# Nanobody substitutions against the addiction module toxin RelE

The target was the addiction module toxin RelE from the Microgenomates group.

Target sequence: MYKLIFYRTSRGEEPVSKYLKTLDIKVRVKFYKLLTLLENLGPSLKRPYADLLKNKIYELRIKHGSNQYRTLYFFFERDYIVITHGFTKKTSRVLEAEIKRAEVYREDFQKQIIKGEKYGSKKI

Starting nanobody, numbered sequentially along the chain: QVQLQESGGGLVQAGGSLRLSCAASGNTSGFDVVGWYRQAPGKEREFVAAIRYAGTTYYADSVKGRFTISRDNAKNTVYLQMNSLKPEDTAVYYCASLLTGYWGQGTQVTVSS

Predicted complex (target, then binder):
């Protein structure tokens, strides 16, 4: 079983959570069901639910009505999955800009982990 | 959850060496990214070194070339080899599981002139 992390900016904002709040409740429920499936299957989750895009950035896929919804994610260490952000696409292609945005978020996540600012200062 | 135990601290003369160990037990999946931090009396805790599961390492500028972090994944243990020790290295050294936020209790390192 994998562990999901929602990427958080330095100001504490979670881009994927902000995106999900903009979605119709039926779409949001579908995403949470797919997140559970992603937790259980990790890299074994395949089309039509997930796909590799570029540079080890993956997409989680939802169709609802005429719209296609996406969240991007990457694997970190052995059993962590980091969800970077989401967007609604107008075509069947993921825009190169969204992949690059996920890569920027991945770099920031890695810096935050090493600094210990988010995760290393608190005992649970 | 992960439990961390530091060992290997002690008193050493300047120029000497010490090797610290951080052993993990319990749920060790959180031990994939491990850092060493230190805190001297009256000072803030500072980063020393970190290592990822596959072996990528990071060092504070103040210890580069003198300290080496390594890991034995079969033993769930991370090591900090400290060479050419200086009185300024005197501190309590902590290991931390950086993905979970769990910290060890610390081990004292004292470097005498």
């Amino acid at each position: 079983m994998y562990k999901l992390i929602f990427y958080r900016t330095s100001r504490g904002e979670e881009p994927v959570s902000k995106y999900l709040k903009t979605l119709d409740i039926k779409v949001r429920v579908k995403f949470y069901k797919l997140l559970t499936l992603l937790e259980n299957l990790g890299p074994s989750l395949k089309r039509p639910y997930a796909d590799l895009l570029k540079n080890k950035i993956y997409e989680l896929r939802i169709k609802h009505g005429s719209n296609q919804y996406r969240t991007l994610y990457f694997f970190f260490e052995r059993d962590y999955i980091v969800i970077t952000h989401g967007f609604t696409k107008k075509t069947s292609r993921v825009l190169e800009a969204e992949i690059k945005r996920a890569e920027v978020y991945r770099e920031d996540f890695q810096k935050q982990i090493i600094k210990g600012e988010k995760y290393g200062s608190k005992k649970i | 959850q992960v439990q961390l135990q530091e060992s290997g601290g002690g008193l050493v003369q300047a120029g000497g060496s010490l090797r610290l160990s951080c052993a993990a037990s319990g749920n060790t999946s959180g031990f994939d990214v491990v850092g060493w931090y230190r805190q001297a009396p009256g000072k803030e805790r500072e980063f020393v070194a970190a290592i990822r599961y596959a072996g990528t390492t990071y060092y504070a500028d103040s210890v580069k070339g003198r300290f080496t972090i390594s890991r034995d994944n079969a033993k769930n243990t991370v090591y900090l080899q400290m060479n050419s020790l200086k009185p300024e290295d005197t501190a309590v050294y902590y290991c931390a599981s950086l993905l979970t936020g769990y910290w060890g209790q610390g081990t004292q390192v004292t470097v005498s002139s």

All structures and binding effects described here came from a structure prediction model, not from laboratory measurement.

## 1. Y58F

The Y58F variant showed essentially unchanged predicted binding. Phenylalanine lay against target Ile114 as CDR2 Tyr58 had, suggesting that the hydroxyl was dispensable, although binder Leu98 lost contact with that isoleucine. The starting design remained the baseline.

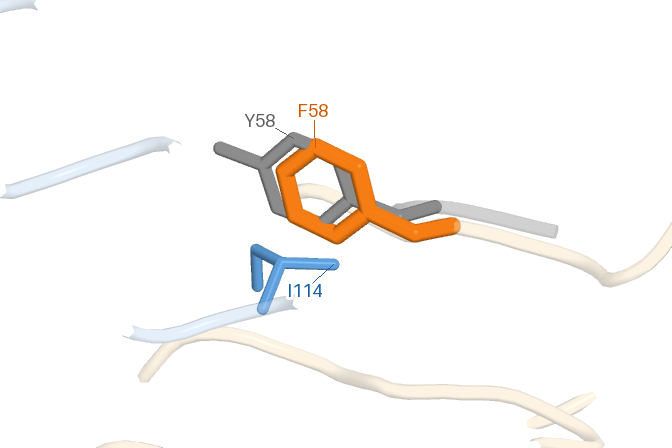
Y58F beside target Ile114, with the old side chain gray, the new one orange and target residues blue. Only one of the repeated predictions is pictured each time, with dashes for its possible hydrogen bonds; the text follows the consensus of the predictions, so the two can differ.

## 2. Y53D

On this prediction, Y53D made binding far weaker, and it was discarded. CDR2 Tyr53 had rested against target Arg78 and hydrogen-bonded through its backbone to target Glu77. The variant could not be placed reliably, perhaps because aspartate replaced a broad ring with a negative charge near Glu77.

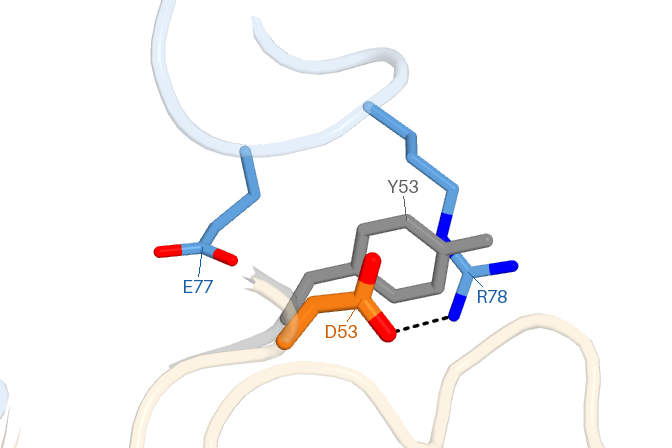
Y53D with target Glu77 and Arg78.

## 3. R52L

With R52L, predicted recognition of the target deteriorated sharply, and the baseline stood. CDR2 Arg52 had contacted target Phe76 and formed a salt bridge with target Glu77. No dependable complex emerged, plausibly because leucine could not pair with the glutamate.

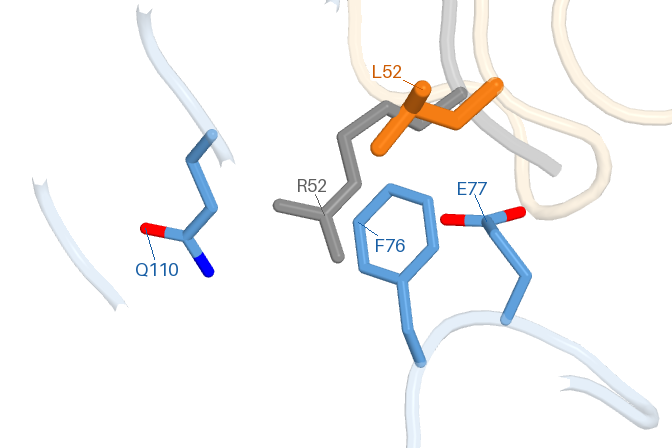
R52L with target Phe76, Glu77 and Gln110.

## 4. V33Y, A50M and L99T

Modelled engagement by the V33Y, A50M and L99T variant waned greatly, and it was dropped. CDR1 Val33 had touched target Phe76, Glu77 and Ile113; CDR2 Ala50, target Ile114; and CDR3 Leu99, target Phe76, Tyr80 and Ile113. Added bulk or threonine's polarity may have disrupted this largely hydrophobic patch, but the uncertain pose implicated no single substitution.

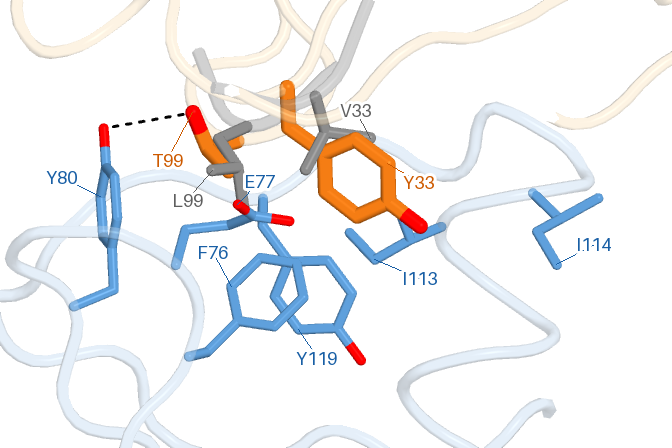
L99T and V33Y with target Phe76, Tyr80, Ile113 and nearby residues.

## 5. A50E

A50E was predicted to be strongly unfavorable and was not retained. Binder Ala50 had fitted against target Ile114, whereas the variant had no reliable pose. A larger, charged side chain probably suited this nonpolar contact poorly.

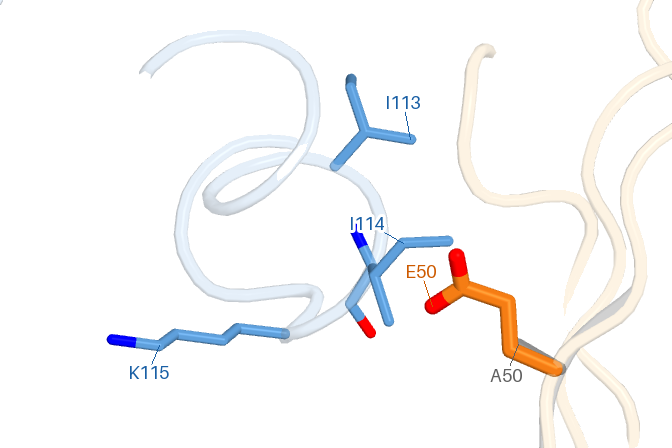
A50E laid onto the earlier design's pose, with target Ile113, Ile114 and Lys115.

## 6. G101M

The G101M variant showed about the same computed binding, leaving the baseline in place. CDR3 Gly101 had only grazed target Tyr119, and methionine found no consistent partner, apparently adding little. Binder Leu98 lost contact with target Ile114.

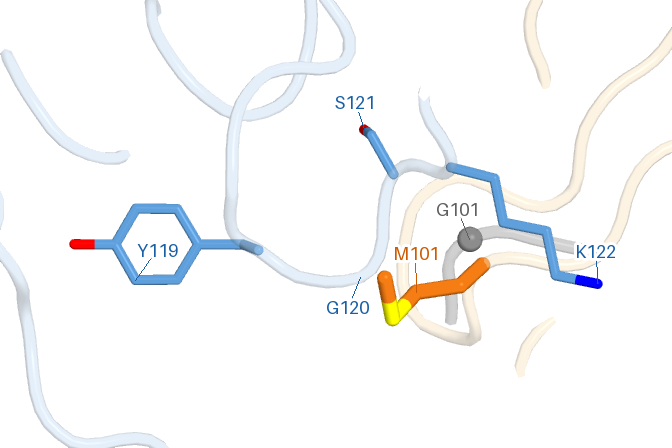
G101M with target Tyr119, Gly120, Ser121 and Lys122.

## 7. R52L, Y53I and L99M

On this prediction, R52L, Y53I and L99M together made binding much weaker, and they were rejected. The variant, whose placement was uncertain, lacked both the arginine that paired with target Glu77 and the ring that met target Arg78. R52L alone had been similarly damaging, so the other substitutions could not be judged.

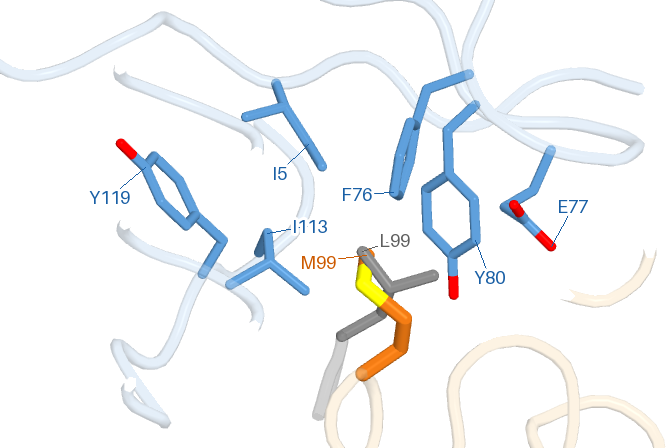
L99M with target Phe76, Tyr80, Ile113 and nearby residues.

## 8. Y53E

With Y53E, predicted recognition deteriorated, and the baseline was kept. Glutamate preserved the backbone hydrogen bond to target Glu77 and formed a salt bridge with target Arg78, but placed like charge near Glu77. Binder Asp32 also lost its hydrogen bond to the Arg78 backbone. The new ion pair apparently did not compensate for these changes and the missing ring.

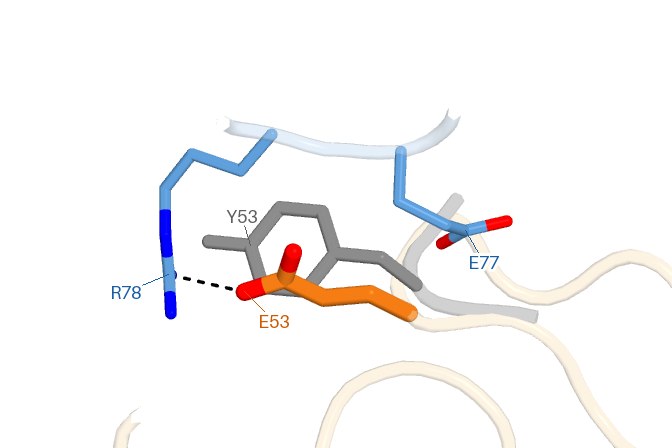
Y53E with target Glu77 and Arg78.

## 9. D32Q, R52T and Y102F

Modelled engagement by the D32Q, R52T and Y102F variant waned, and it was set aside. CDR1 Gln32 relieved like-charge proximity to target Glu77 and Asp79 and hydrogen-bonded to the latter, but gave up the salt bridge with target Arg78. Binder Thr52 scarcely reached Glu77, and neither residue at CDR3 position 102 held a contact. The lost ion pairs may have outweighed a new backbone hydrogen bond between binder Leu99 and target Tyr119.

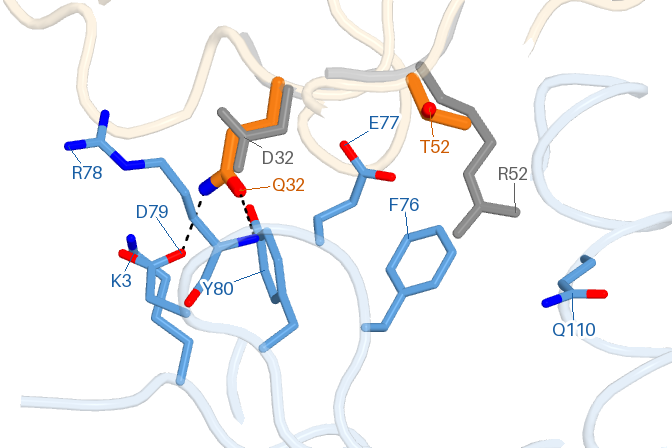
D32Q and R52T with target Phe76, Glu77, Arg78, Asp79 and nearby residues.

## 10. L99I

L99I was predicted to be favorable and entered the baseline. Isoleucine kept the contacts with target Phe76 and Tyr80, lost that with target Ile113, and gained a backbone hydrogen bond with target Tyr119. Its branching may have helped position CDR3, although leucine had made the same bond in the preceding variant.

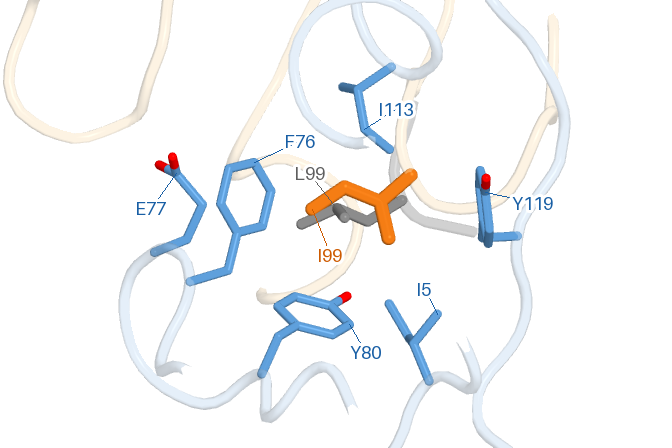
L99I with target Phe76, Tyr80, Ile113, Tyr119 and nearby residues.

## 11. V33E, Y58F and T100L

The V33E, Y58F and T100L variant showed greatly reduced predicted binding and was discarded. No trustworthy pose was obtained. Y58F had been neutral earlier and CDR3 Thr100 was peripheral, making the new acid near target Phe76, Glu77 and Ile113 a plausible but unisolated cause.

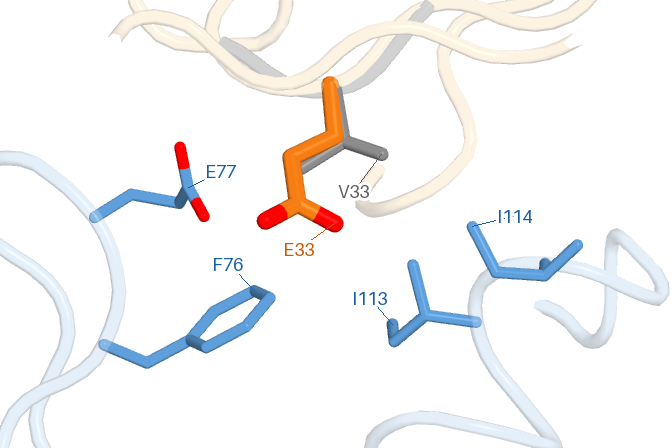
V33E laid onto the earlier design's pose, with target Phe76, Glu77, Ile113 and Ile114.

## 12. Y58F, L98D and I99Y

On this prediction, Y58F, L98D and I99Y made binding far weaker, so the baseline stood. CDR3 Leu98 had lain against target Ile113 and Ile114, and binder Ile99 against target Phe76 and Tyr80. Charge at the former position or bulk at the latter could have accounted for the lack of a well-defined complex.

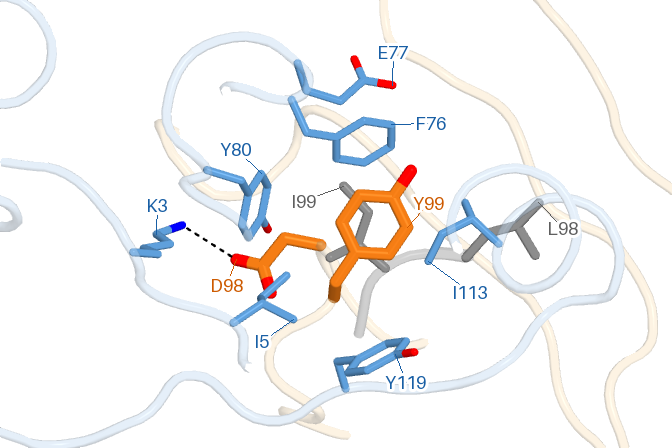
I99Y and L98D with target Phe76, Tyr80, Ile113 and nearby residues.

## 13. R52V, Y58I and I99V

With R52V, Y58I and I99V, predicted recognition deteriorated severely, and none was retained. The variant could not be positioned with confidence. It removed the partner of target Glu77 and shrank the side chains facing target Ile114, Phe76 and Tyr80, leaving the individual effects unresolved.

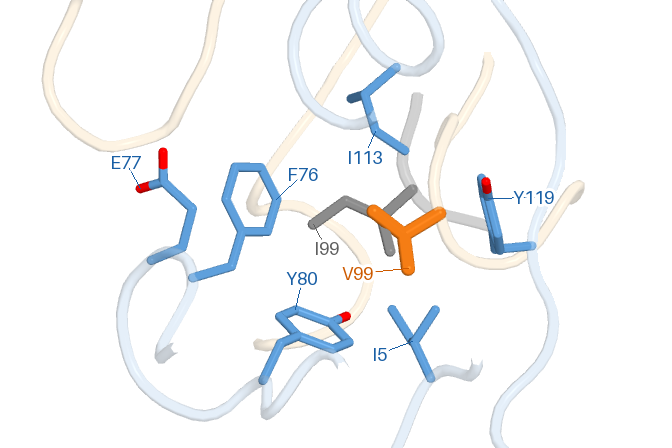
I99V with target Phe76, Tyr80 and nearby residues.

## 14. G101H

Modelled engagement by the G101H variant intensified, and it became the baseline. Binder Gly101 had only brushed target Lys118, whereas histidine lay against it and hydrogen-bonded to the backbone of target Gly116. A polar ring seemed to suit this loop in a way that methionine had not.

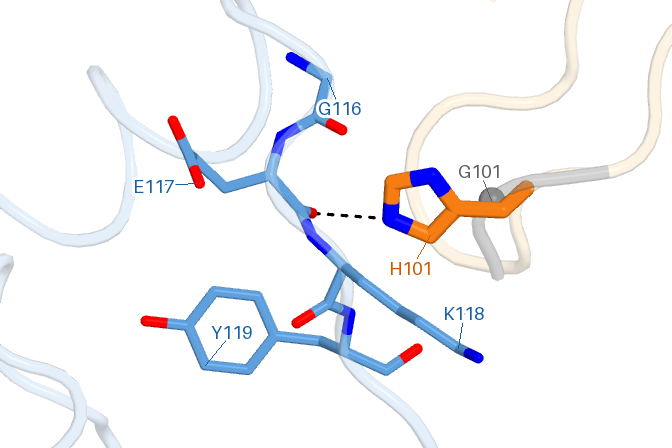
G101H with target Gly116, Glu117, Lys118 and Tyr119.

## 15. S29D

S29D had little predicted effect and was not adopted. At this CDR1 position, a hydrogen bond to target Lys3 became a salt bridge, and the backbone bond to target Tyr80 shifted to binder Gly30. Binder Asp32 lost its bond to the target Arg78 backbone, possibly offsetting any gain.

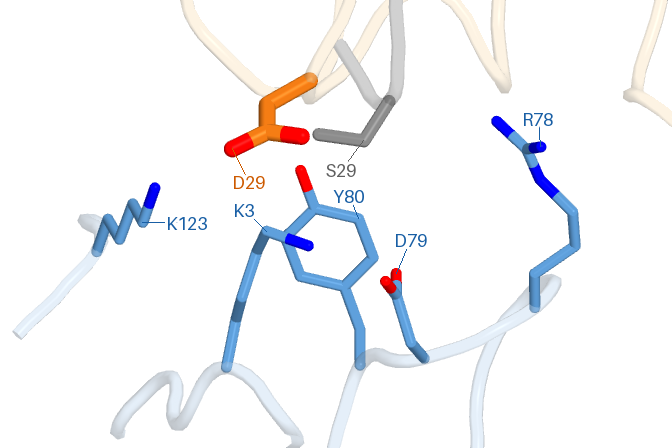
S29D with target Lys3, Arg78, Asp79, Tyr80 and Lys123.

## 16. S29R, Y58G and I99L

The S29R, Y58G and I99L variant showed improved predicted binding and became the baseline. Binder Arg29 gave up serine's bonds to target Lys3 and Tyr80 for a salt bridge with target Asp79, despite lying against the like-charged target Arg78. Binder Gly58 largely released target Ile114, which binder Arg52 now contacted, and the restored Leu99 additionally reached target Ile5.

Framework Phe47 gained contacts with target Lys115 and Gly116, while binder Leu98 left target Ile113 and Ile114, and binder His101 no longer lay against target Lys118. The benefit of this rearrangement could not be assigned to one substitution.

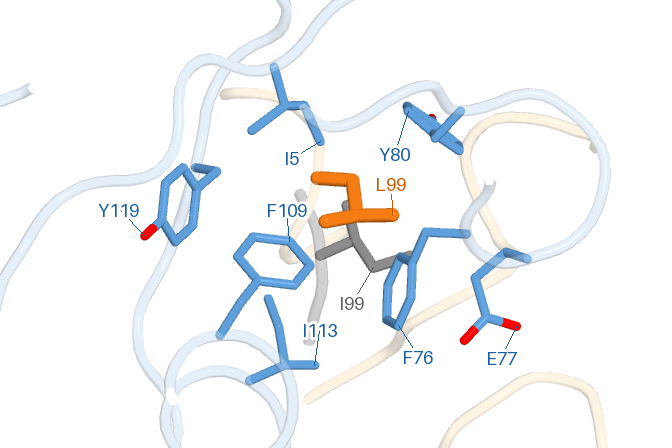
I99L with target Ile5, Phe76, Tyr80 and nearby residues.

## 17. T57D, L99V and T100S

On this prediction, T57D, L99V and T100S left binding about the same, and the baseline was kept. CDR2 position 57 remained marginal to target Ile114, and binder Ser100 preserved the backbone-mediated bonds to target Lys118 and Tyr119. Binder Val99 kept target Ile5 and Tyr80 but lost Phe76, a loss perhaps balanced by binder Leu98 reaching Lys118.

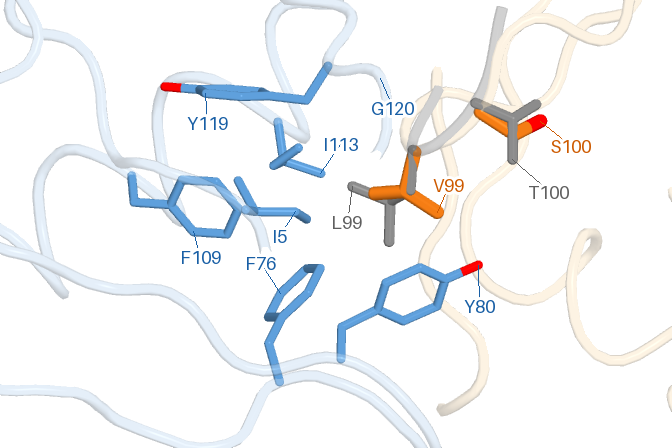
L99V and T100S with target Ile5, Phe76, Tyr80, Tyr119 and nearby residues.

## 18. R52L, L99M and T100R

With R52L, L99M and T100R, predicted recognition deteriorated, and the variant was rejected. Binder Leu52 kept the nonpolar contacts but lost the salt bridge with target Glu77, while Met99 additionally reached target Tyr119. Binder Arg100 lost the backbone bonds to target Lys118 and Tyr119, approached the like-charged target Lys3, and paired with target Asp79 in place of binder Arg29. The lost polar interactions probably outweighed the added contacts.

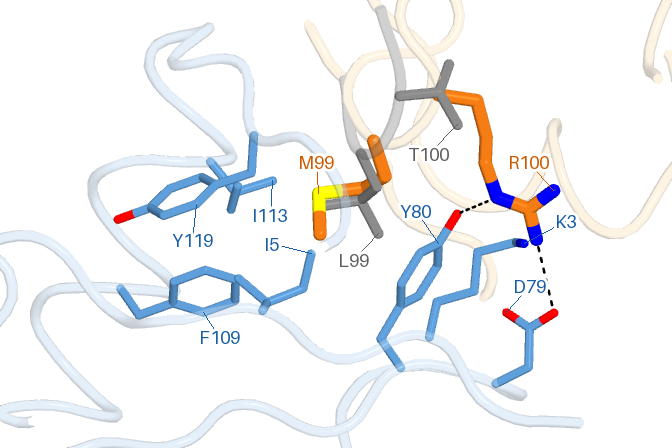
L99M and T100R with target Lys3, Asp79, Tyr80, Tyr119 and nearby residues.

## 19. V33G, Y53R and Y102F

Modelled engagement by the V33G, Y53R and Y102F variant waned steeply, and the baseline stood. No reliable pose was found. Glycine removed the side chain that met target Phe76, Glu77 and Ile113, and arginine put positive charge beside target Arg78. Either was a likelier cause than the change at binder position 102, which had hardly reached target Lys118.

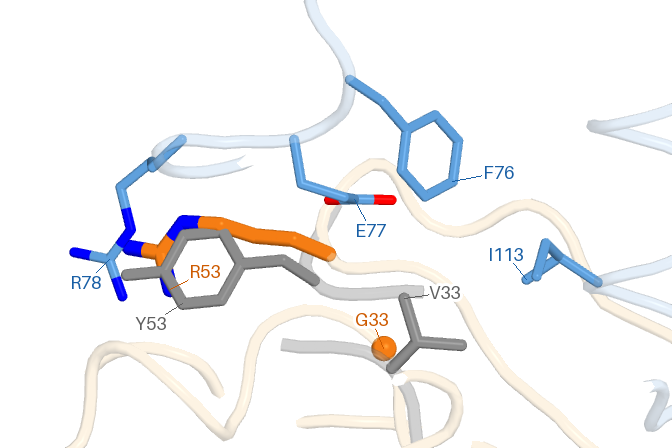
Y53R and V33G with target Phe76, Glu77, Arg78 and Ile113.

## Final design

The best design was variant 16, carrying S29R, Y58G and G101H, with position 99 returned to leucine. Its interface was modelled with confidence, and its predicted binding was far better than that of the starting design.

Final sequence: QVQLQESGGGLVQAGGSLRLSCAASGNTRGFDVVGWYRQAPGKEREFVAAIRYAGTTGYADSVKGRFTISRDNAKNTVYLQMNSLKPEDTAVYYCASLLTHYWGQGTQVTVSS

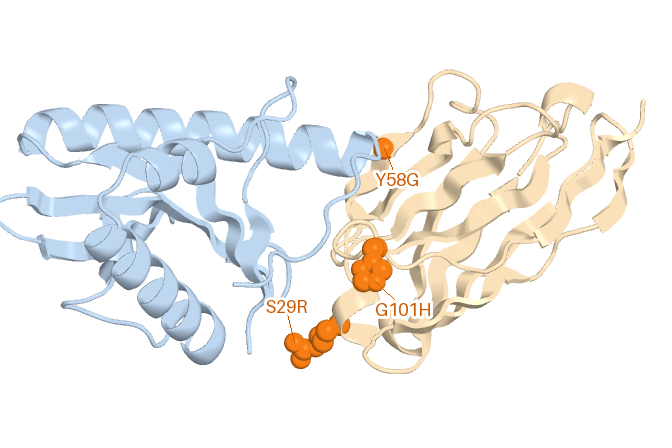
The final complex, with the target pale blue, the binder pale orange and side chains differing from the start as orange spheres.

## What the predictions favored

At the target's Glu77–Arg78–Asp79 loop, the predictions favored complementary binder residues: Arg52 for Glu77, and Asp32 and aromatic Tyr53 for Arg78. Binder Arg29 paired with Asp79, although it was tested only in combination.

The target's hydrophobic surface of Ile5, Phe76, Tyr80, Ile113 and Ile114 was best matched by compact nonpolar binder residues: Val33, Ala50 and leucine or isoleucine at 99. The target's Gly116–Tyr119 loop was held by framework Tyr37, Phe47 and Trp103 and by CDR3 backbone hydrogen bonds. Histidine at binder position 101 helped when introduced, although it had no clear contact in the final model, and position 58 did not require a ring.

The predictions argued against acids at binder positions 50 and 53 and against replacing Arg52, which lowered predicted binding in every variant that did so. Combinations that altered binder Val33 were also consistently disfavored.